The target is an L,D-transpeptidase family protein from Nitratireductor sp.

Target sequence: MRSLLVSVLISFTLSCSAIARDIWVTPPDPVTLVRVIKSQRILELWRGDERIRTYVISLGRNPVGPKSREGDSRTPEGRYFLDFRKSDSVAYKAFHISYPTPAQRAAARAAGESAGGSIMIHGQWDGYGWLGWLMQNYDWTNGCIGLANRDIDEMWDMIGWNTPVEILP

Starting minibinder: QPYPFNLDDPMDRALMEEMMEFFSLLGEVVGKPLSPETKEKHDKAEKELKEAYEKNPGPTPELFDAMHKHTAVLREAVAEIKANQ

Computed backbone of the complex, before any changes:
């Protein structure tokens, strides 16, 4: 007649959603480069030397200049990779961008700050995808790259694991 | 694809300004737990906003008014979230 441990079991249904990643199969004839041009608010999909798509994007609310720390609301600049994706994002679907690089992390730490992370290419906030036609007129993210839901659906079928991303001013 | 705002049109300007605050606040609320009372207000405002759009798709006074009301609820939700940090 001992130990009532019931509350812990009920309260701690473990969720893997925070670290869960989709299985990512590279499609045939995949996109070979994703290019973001921040000043033009566009994202291009390239297959070799051919630009096959151009999408309108939204940036972080502080869009000028490279991201250097957590909370600066800047979208990173530089060269990265799409290293995992999530179909169950609070922003519809998401590709993870490999920001920060080791150098960026070290520079932020030397300044006594975090470089941040979790920079994604993603859709609209869940439940509000139908407003994408308005929302894509301005920079509404915290540093991520926002697309209309139909555009990220199209990308979803064309992008393979570890595809290069180039983010230009 | 994006709506072509005419910033010389007062309704378009008012909607643009409202959207900027609305979506900024929404980003602070999405995925966060809310009290039952605040969640109920949020869900009602969301439904009314979507109904305004479905009745008359596009940037209408009805959509603006529903969004403005929802923004007020989002301010309450953000204040609650910050108070619980």
């Amino acid at each position: 007649m001992r130990s009532l441990l019931v509350s812990v079991l009920i309260s701690f249904t473990l969720s893997c959603s925070a670290i869960a990643r989709d299985i990512w199969v590279t499609p045939p004839d995949p996109v070979t480069l994703v290019r973001v041009i921040k000043s033009q608010r566009i994202l291009e999909l390239w297959r070799g030397d051919e630009r096959i798509r151009t999408y309108v994007i939204s940036l972080g609310r502080n869009p000028v200049g490279p991201k250097s720390r957590e909370g600066d609301s800047r979208t990173p600049e530089g060269r990265y990779f799409l290293d995992f994706r999530k179909s169950d994002s609070v922003a519809y679907k998401a590709f993870h961008i490999s920001y920060p690089t080791p150098a960026q992390r070290a520079a932020a730490r030397a300044a006594g700050e975090s470089a941040g992370g979790s920079i994604m290419i993603h859709g609209q906030w869940d439940g509000y995808g139908w407003l994408g036609w308005l929302m894509q007129n301005y920079d509404w993210t915290n540093g991520c790259i926002g697309l209309a839901n139909r555009d990220i659906d199209e990308m979803w079928d064309m992008i393979g694991w570890n595809t290069p991303v180039e983010i230009l001013p | 694809q994006p709506y072509p705002f005419n910033l010389d049109d007062p309704m378009d300007r008012a909607l643009m300004e409202e959207m900027m605050e609305f979506f900024s606040l929404l980003g602070e609320v999405v995925g966060k737990p809310l009290s039952p009372e605040t969640k109920e207000k949020h869900d009602k405002a969301e439904k009314e906003l979507k109904e305004a759009y479905e009745k008359n798709p596009g940037p209408t006074p009805e959509l603006f008014d529903a969004m403005h009301k929802h923004t007020a609820v989002l301010r309450e939700a953000v204040a609650e979230i910050k108070a619980n940090q």

Every structure and outcome here is a computational prediction; none comes from a binding experiment.

## Round 1

L26E + E46G changes the binder's L26, which lies against target W125 and Y128 from helix 1, and E46, which meets Y128 from helix 2. The variant scores below the starting design, which remains the current lead. E26 still touches both rings, but G46 hardly reaches Y128, which binder F23 now contacts. A charge among aromatics and a helix-weakening glycine are both plausible costs.

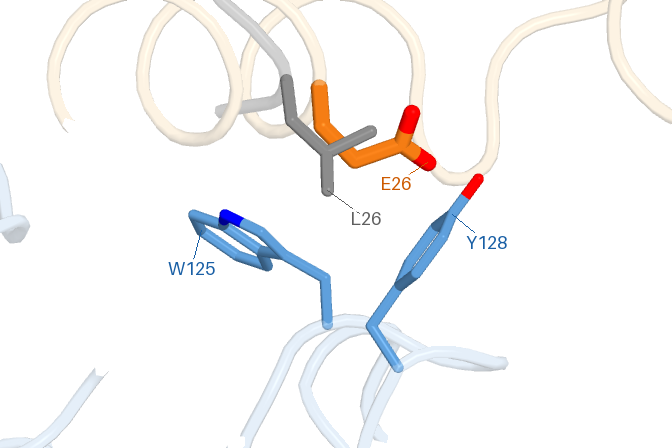
L26E beside target W125 and Y128, with the old side chain gray, the new one orange and target residues blue. In every panel, a dashed line is a polar contact in that particular model; the text counts only contacts that most of the models share.

## Round 2

Y3F + F5Y alters the binder's N-terminal loop. Y3 touches target W133 and L134 and makes backbone hydrogen bonds to W133 and N137, while F5 touches L134 and N137. This scores far below the current lead. No reliable pose emerges, so hydroxyl placement may matter at either position.

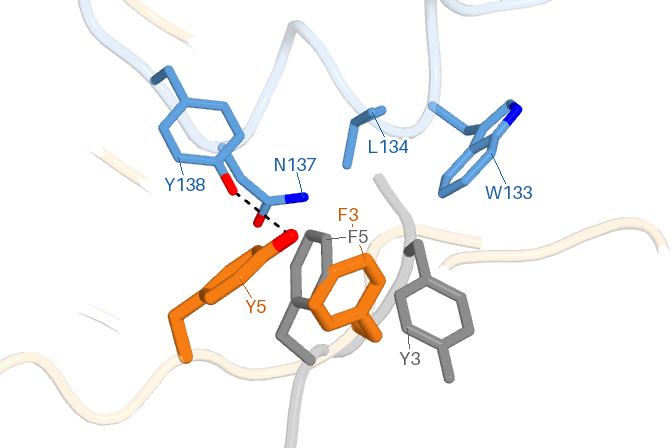
Y3F + F5Y near target W133, L134, N137 and Y138.

## Round 3

In helix 2, E46D + L49N replaces binder residues that rest on target Y128 and W130, respectively. The pair scores below the current lead, with an uncertain pose. Short polar side chains probably cover those rings poorly, and both are weak helix formers.

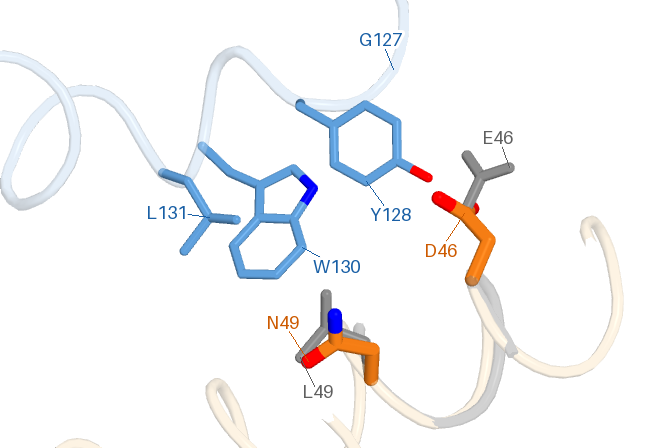
E46D + L49N overlaid on the earlier pose, near target Y128 and W130.

## Round 4

Q1E + Y53K changes the binder's first residue, which grazes target W133, and a helix 2 tyrosine lying against W130 and W133. The result scores far below the current lead and cannot be placed confidently. Losing the ring beside two tryptophans seems the likelier cause, though the edits are not separated.

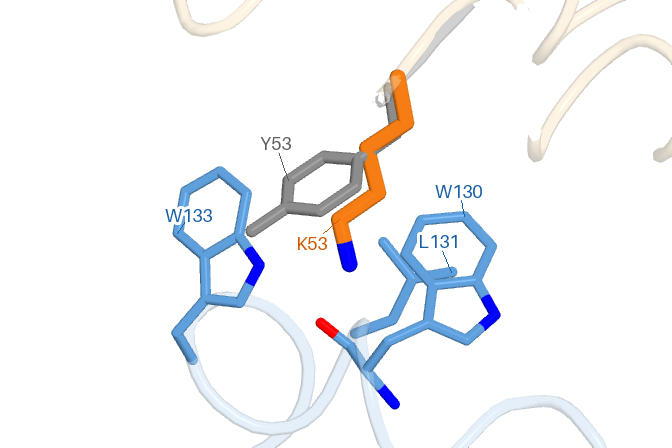
Y53K overlaid on the earlier pose, near target W130, L131 and W133.

## Round 5

L49F + Y53Q edits two binder residues touching target W130, with Y53 also reaching W133. It scores far below the current lead. The pose is unresolved, but a ring at 49 apparently cannot make up for removing one at 53.

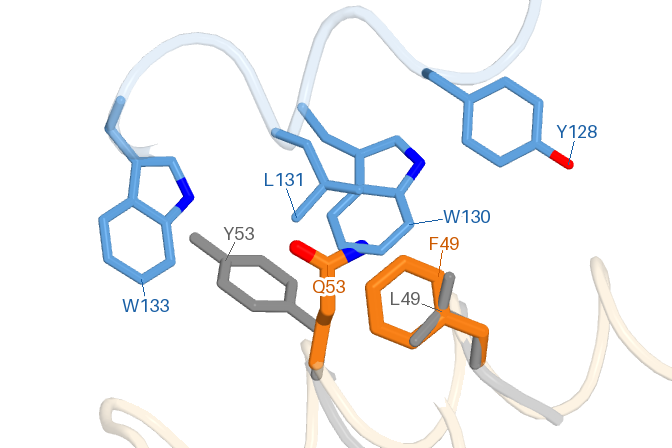
L49F + Y53Q overlaid on the earlier pose, around target W130 and W133.

## Round 6

F23P + L26I falls in binder helix 1, where F23 contacts target M135 and W140, and L26 contacts W125 and Y128. The design scores below the current lead. Both positions keep those partners, and P23 adds a backbone hydrogen bond to W125. However, binder P2 leaves target V56 and Q136, and Y3 loses its bond to W133. Proline may distort the helix enough to disturb the loop.

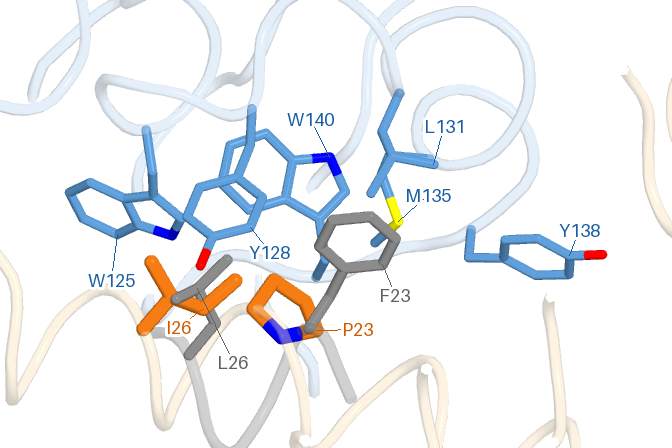
F23P + L26I among target W125, Y128, M135 and W140.

## Round 7

Y3K alone replaces the binder tyrosine that sits on target W133 and L134. It scores below the current lead, without a dependable pose. Lysine can make the same backbone hydrogen bonds, which suggests that the tyrosine side chain itself helps seat the loop.

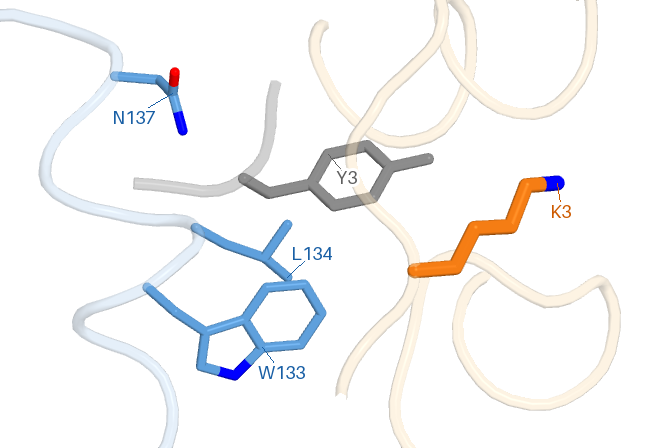
Y3K overlaid on the earlier pose, beside target W133, L134 and N137.

## Round 8

With F5L + L49Q, the binder changes its contacts to target L134 and N137 (from F5) and W130 (from L49). This one scores below the current lead. L5 keeps only L134, and Q49 merely brushes Y128 and W130. Binder L15 and K50 also lose L134 and W130, respectively, so thinner hydrophobic cover may outweigh gains elsewhere, such as binder M16 meeting target Y138.

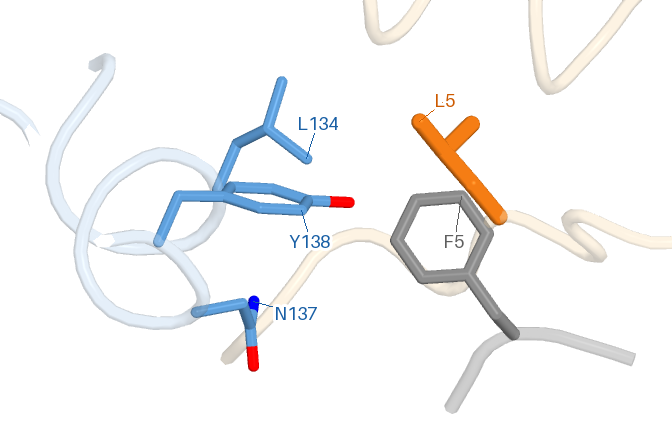
F5L beside target L134, N137 and Y138.

## Round 9

F22L + L26H swaps two binder helix 1 residues that contact target Y128, with L26 also touching W125. The variant scores far below the current lead. Its placement is unreliable; a smaller residue at 22 and a more polar one at 26 presumably suit this aromatic patch less well.

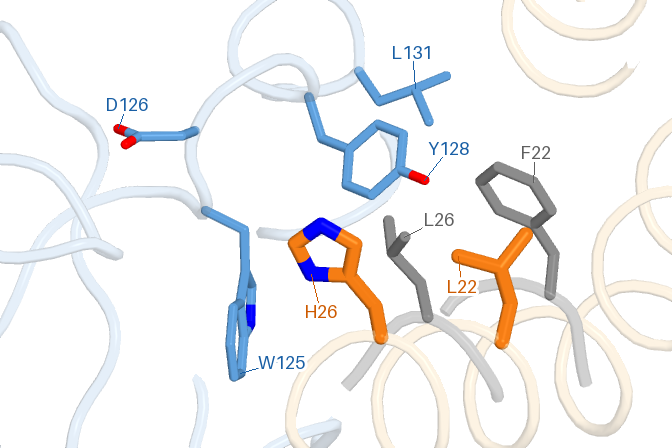
F22L + L26H near target W125, Y128 and L131.

## Round 10

P2D + L15V involves the binder's loop proline, against target V56 and Q136, and a helix 1 leucine, against L134. Together they score far below the current lead, leaving no trustworthy pose. Charge near V56 or a branched valine in the helix could be responsible.

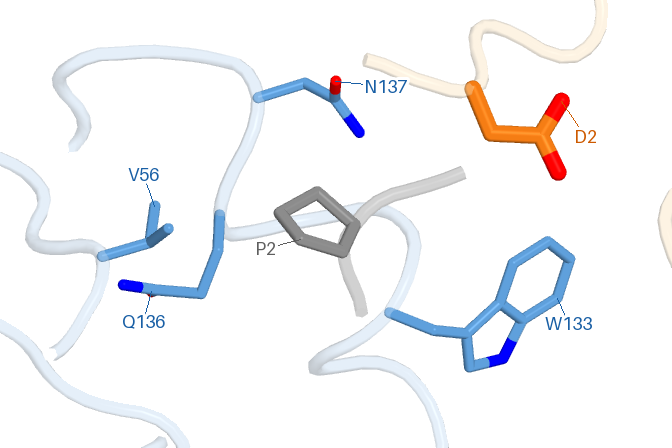
P2D overlaid on the earlier pose, near target V56 and Q136.

## Round 11

K50E + H70N replaces binder K50, lying along target W130, and H70, which reaches Y128 from helix 3. It scores far below the current lead. The pose is too uncertain to show why, although both replacements offer less surface to an aromatic ring.

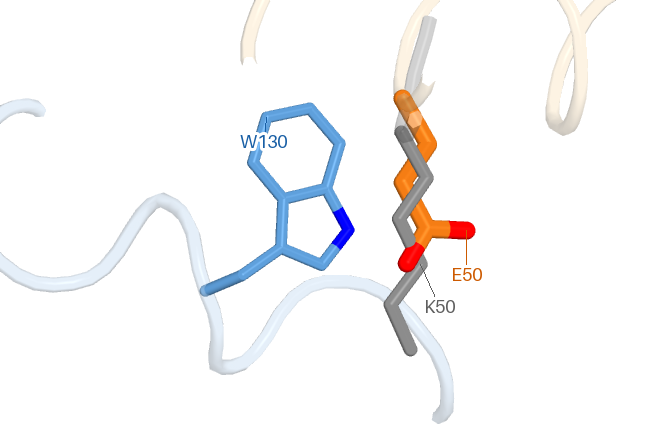
K50E beside target W130.

## Round 12

F5S + F23L exchanges two binder phenylalanines, the first on target L134 and N137, the second on M135 and W140. The pair scores below the current lead. S5 has no stable partner, while L23 keeps its contacts and adds a backbone hydrogen bond to W125. The pose shifts, taking binder P2 off V56 and bringing Y3 against target R41, perhaps because F5 normally steadies the loop.

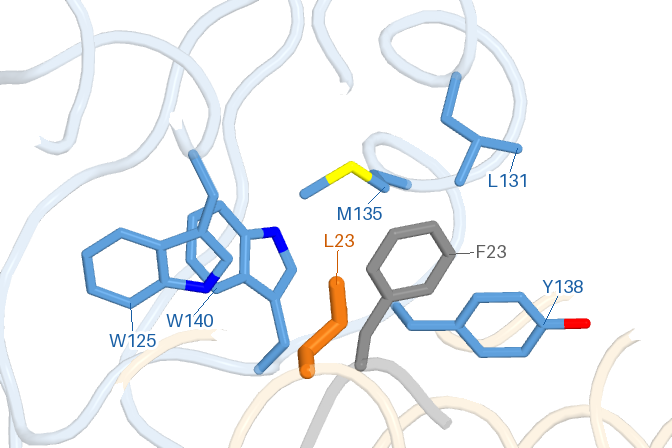
F23L among target W125, M135 and W140.

## Round 13

S24Q lengthens a binder helix 1 residue that only skims target R61. The edit scores above the current lead and is carried forward. Q24 now rests against R61, probably because glutamine has the reach and polarity to suit an arginine. Elsewhere, binder F5 gains target Y138 and L15 loses L134.

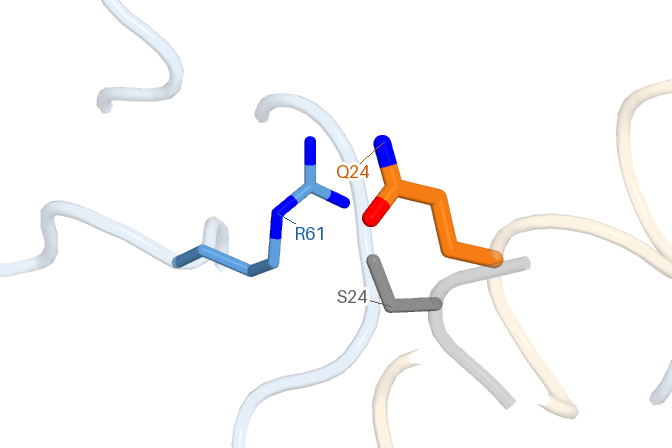
S24Q beside target R61.

## Round 14

Q24M + V30N changes that glutamine on target R61 and a binder loop valine touching V90 and W125. This scores below the current lead. M24 still contacts R61, and N30 keeps W125 while trading its packing against V90 for a hydrogen bond to that residue's backbone. Binder F22 loses target L131, and F23 loses Q124. The site may prefer a polar residue at 24, a nonpolar one at 30, or both.

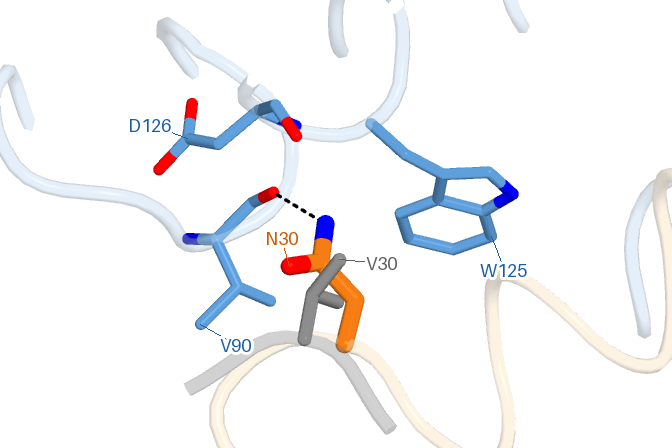
V30N near target V90, W125 and D126.

## Round 15

L26A + G58T alters the binder leucine on target W125 and Y128, plus a loop glycine just within reach of W133. The design scores far below the current lead. A26 retains only Y128, and T58 makes no lasting contact. Other contacts rearrange, with binder H42 bonding to Y128 and E46 leaving it. Reduced cover on W125 is a likely cost, though threonine could also strain the loop.

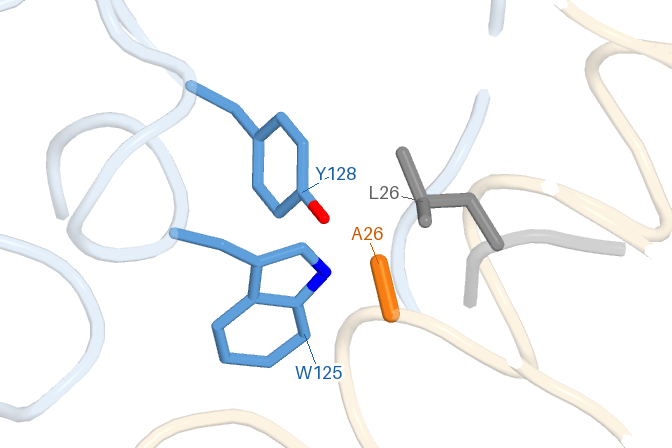
L26A beside target W125 and Y128.

## Round 16

K32L + E46H changes a binder loop residue with no consistent target contact and the glutamate against target Y128. Scoring above the current lead, it takes over with both edits. L32 stays unengaged, while H46 keeps Y128 and hydrogen-bonds to the G127 backbone. Binder Y53 adds a bond to the W130 backbone and contact with L134, and Q1 bonds to W133 as P59 leaves it. Histidine plausibly fits this aromatic surface better, but K32L may contribute.

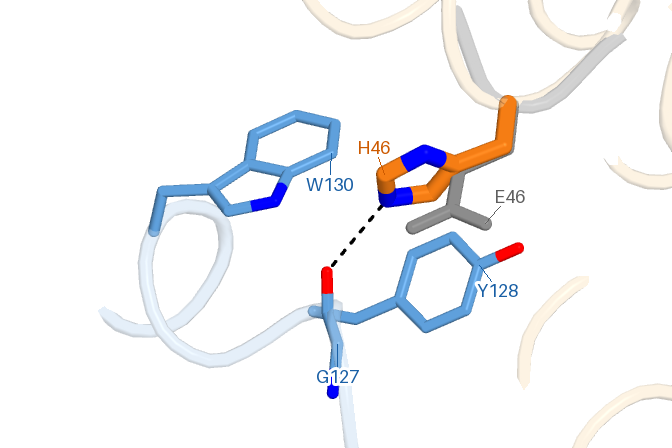
E46H near target G127, Y128 and W130.

## Round 17

P2V + F23W replaces binder P2, on target V56 and Q136, and F23, which by now touches Q124, W125, M135 and W140. The variant scores above the current lead, and both edits are kept. V2 adds N137. W23 preserves the old contacts, including a backbone hydrogen bond to W125, and extends to Y128 and L131. Binder Q24 also hydrogen-bonds to R61, while Q1 loses its bond to W133. The larger ring probably fills the space better, though its effect is not isolated.

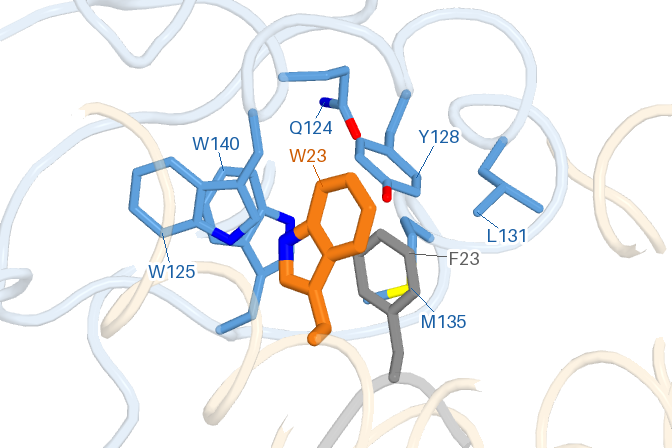
F23W among target Q124, W125, Y128, L131, M135 and W140.

## Round 18

Y3F + I81Y edits the binder tyrosine engaging target W133, L134 and N137, and a helix 3 residue without a regular target partner. It scores far below the current lead. The pose moves: F3 lies on N137 and Y138, binder V2 loses its contacts, and Y81 remains unengaged. As in round 2, the missing hydroxyl is a suspect, but Y3F is never tested alone.

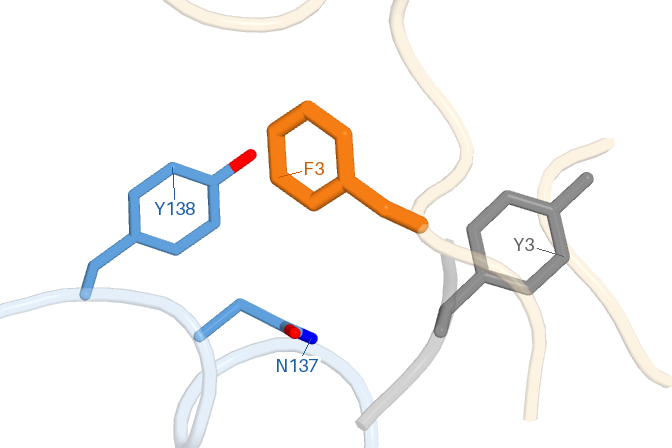
Y3F near target N137 and Y138, with the old binder overlaid on the new pose.

## What the predictions favor

The best design comes from round 17, carries P2V + F23W + S24Q + K32L + E46H, and scores far above the start, with a confidently predicted interface.

Final sequence: QVYPFNLDDPMDRALMEEMMEFWQLLGEVVGLPLSPETKEKHDKAHKELKEAYEKNPGPTPELFDAMHKHTAVLREAVAEIKANQ

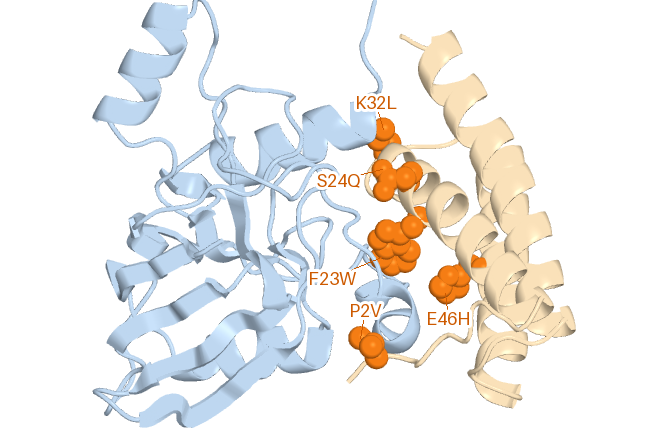
The final complex, with the target pale blue, the binder pale orange and side chains that differ from the start as orange spheres.

The predictions favor broad hydrophobic and aromatic cover over the target's W125 to W140 stretch. On the binder, that means tryptophan at 23, supported by F22, L26 and V30, with M16, M19 and M20 against target Y138. Binder L49, K50 and an aromatic Y53 cover target W130, while a nonpolar residue at 2, Y3 and F5 seat the N-terminal loop.

Polar groups fit where they have partners: binder Q24 with target R61, and binder H42, H46 and H70, all hydrogen-bonded to target Y128 in the final model.

The predictions disfavor shrinking the hydrophobic contacts, making them polar or charged, replacing Y3, and putting proline or glycine into the contacting helices. Most of these preferences come from paired edits, so they are firmer for patches than for single residues.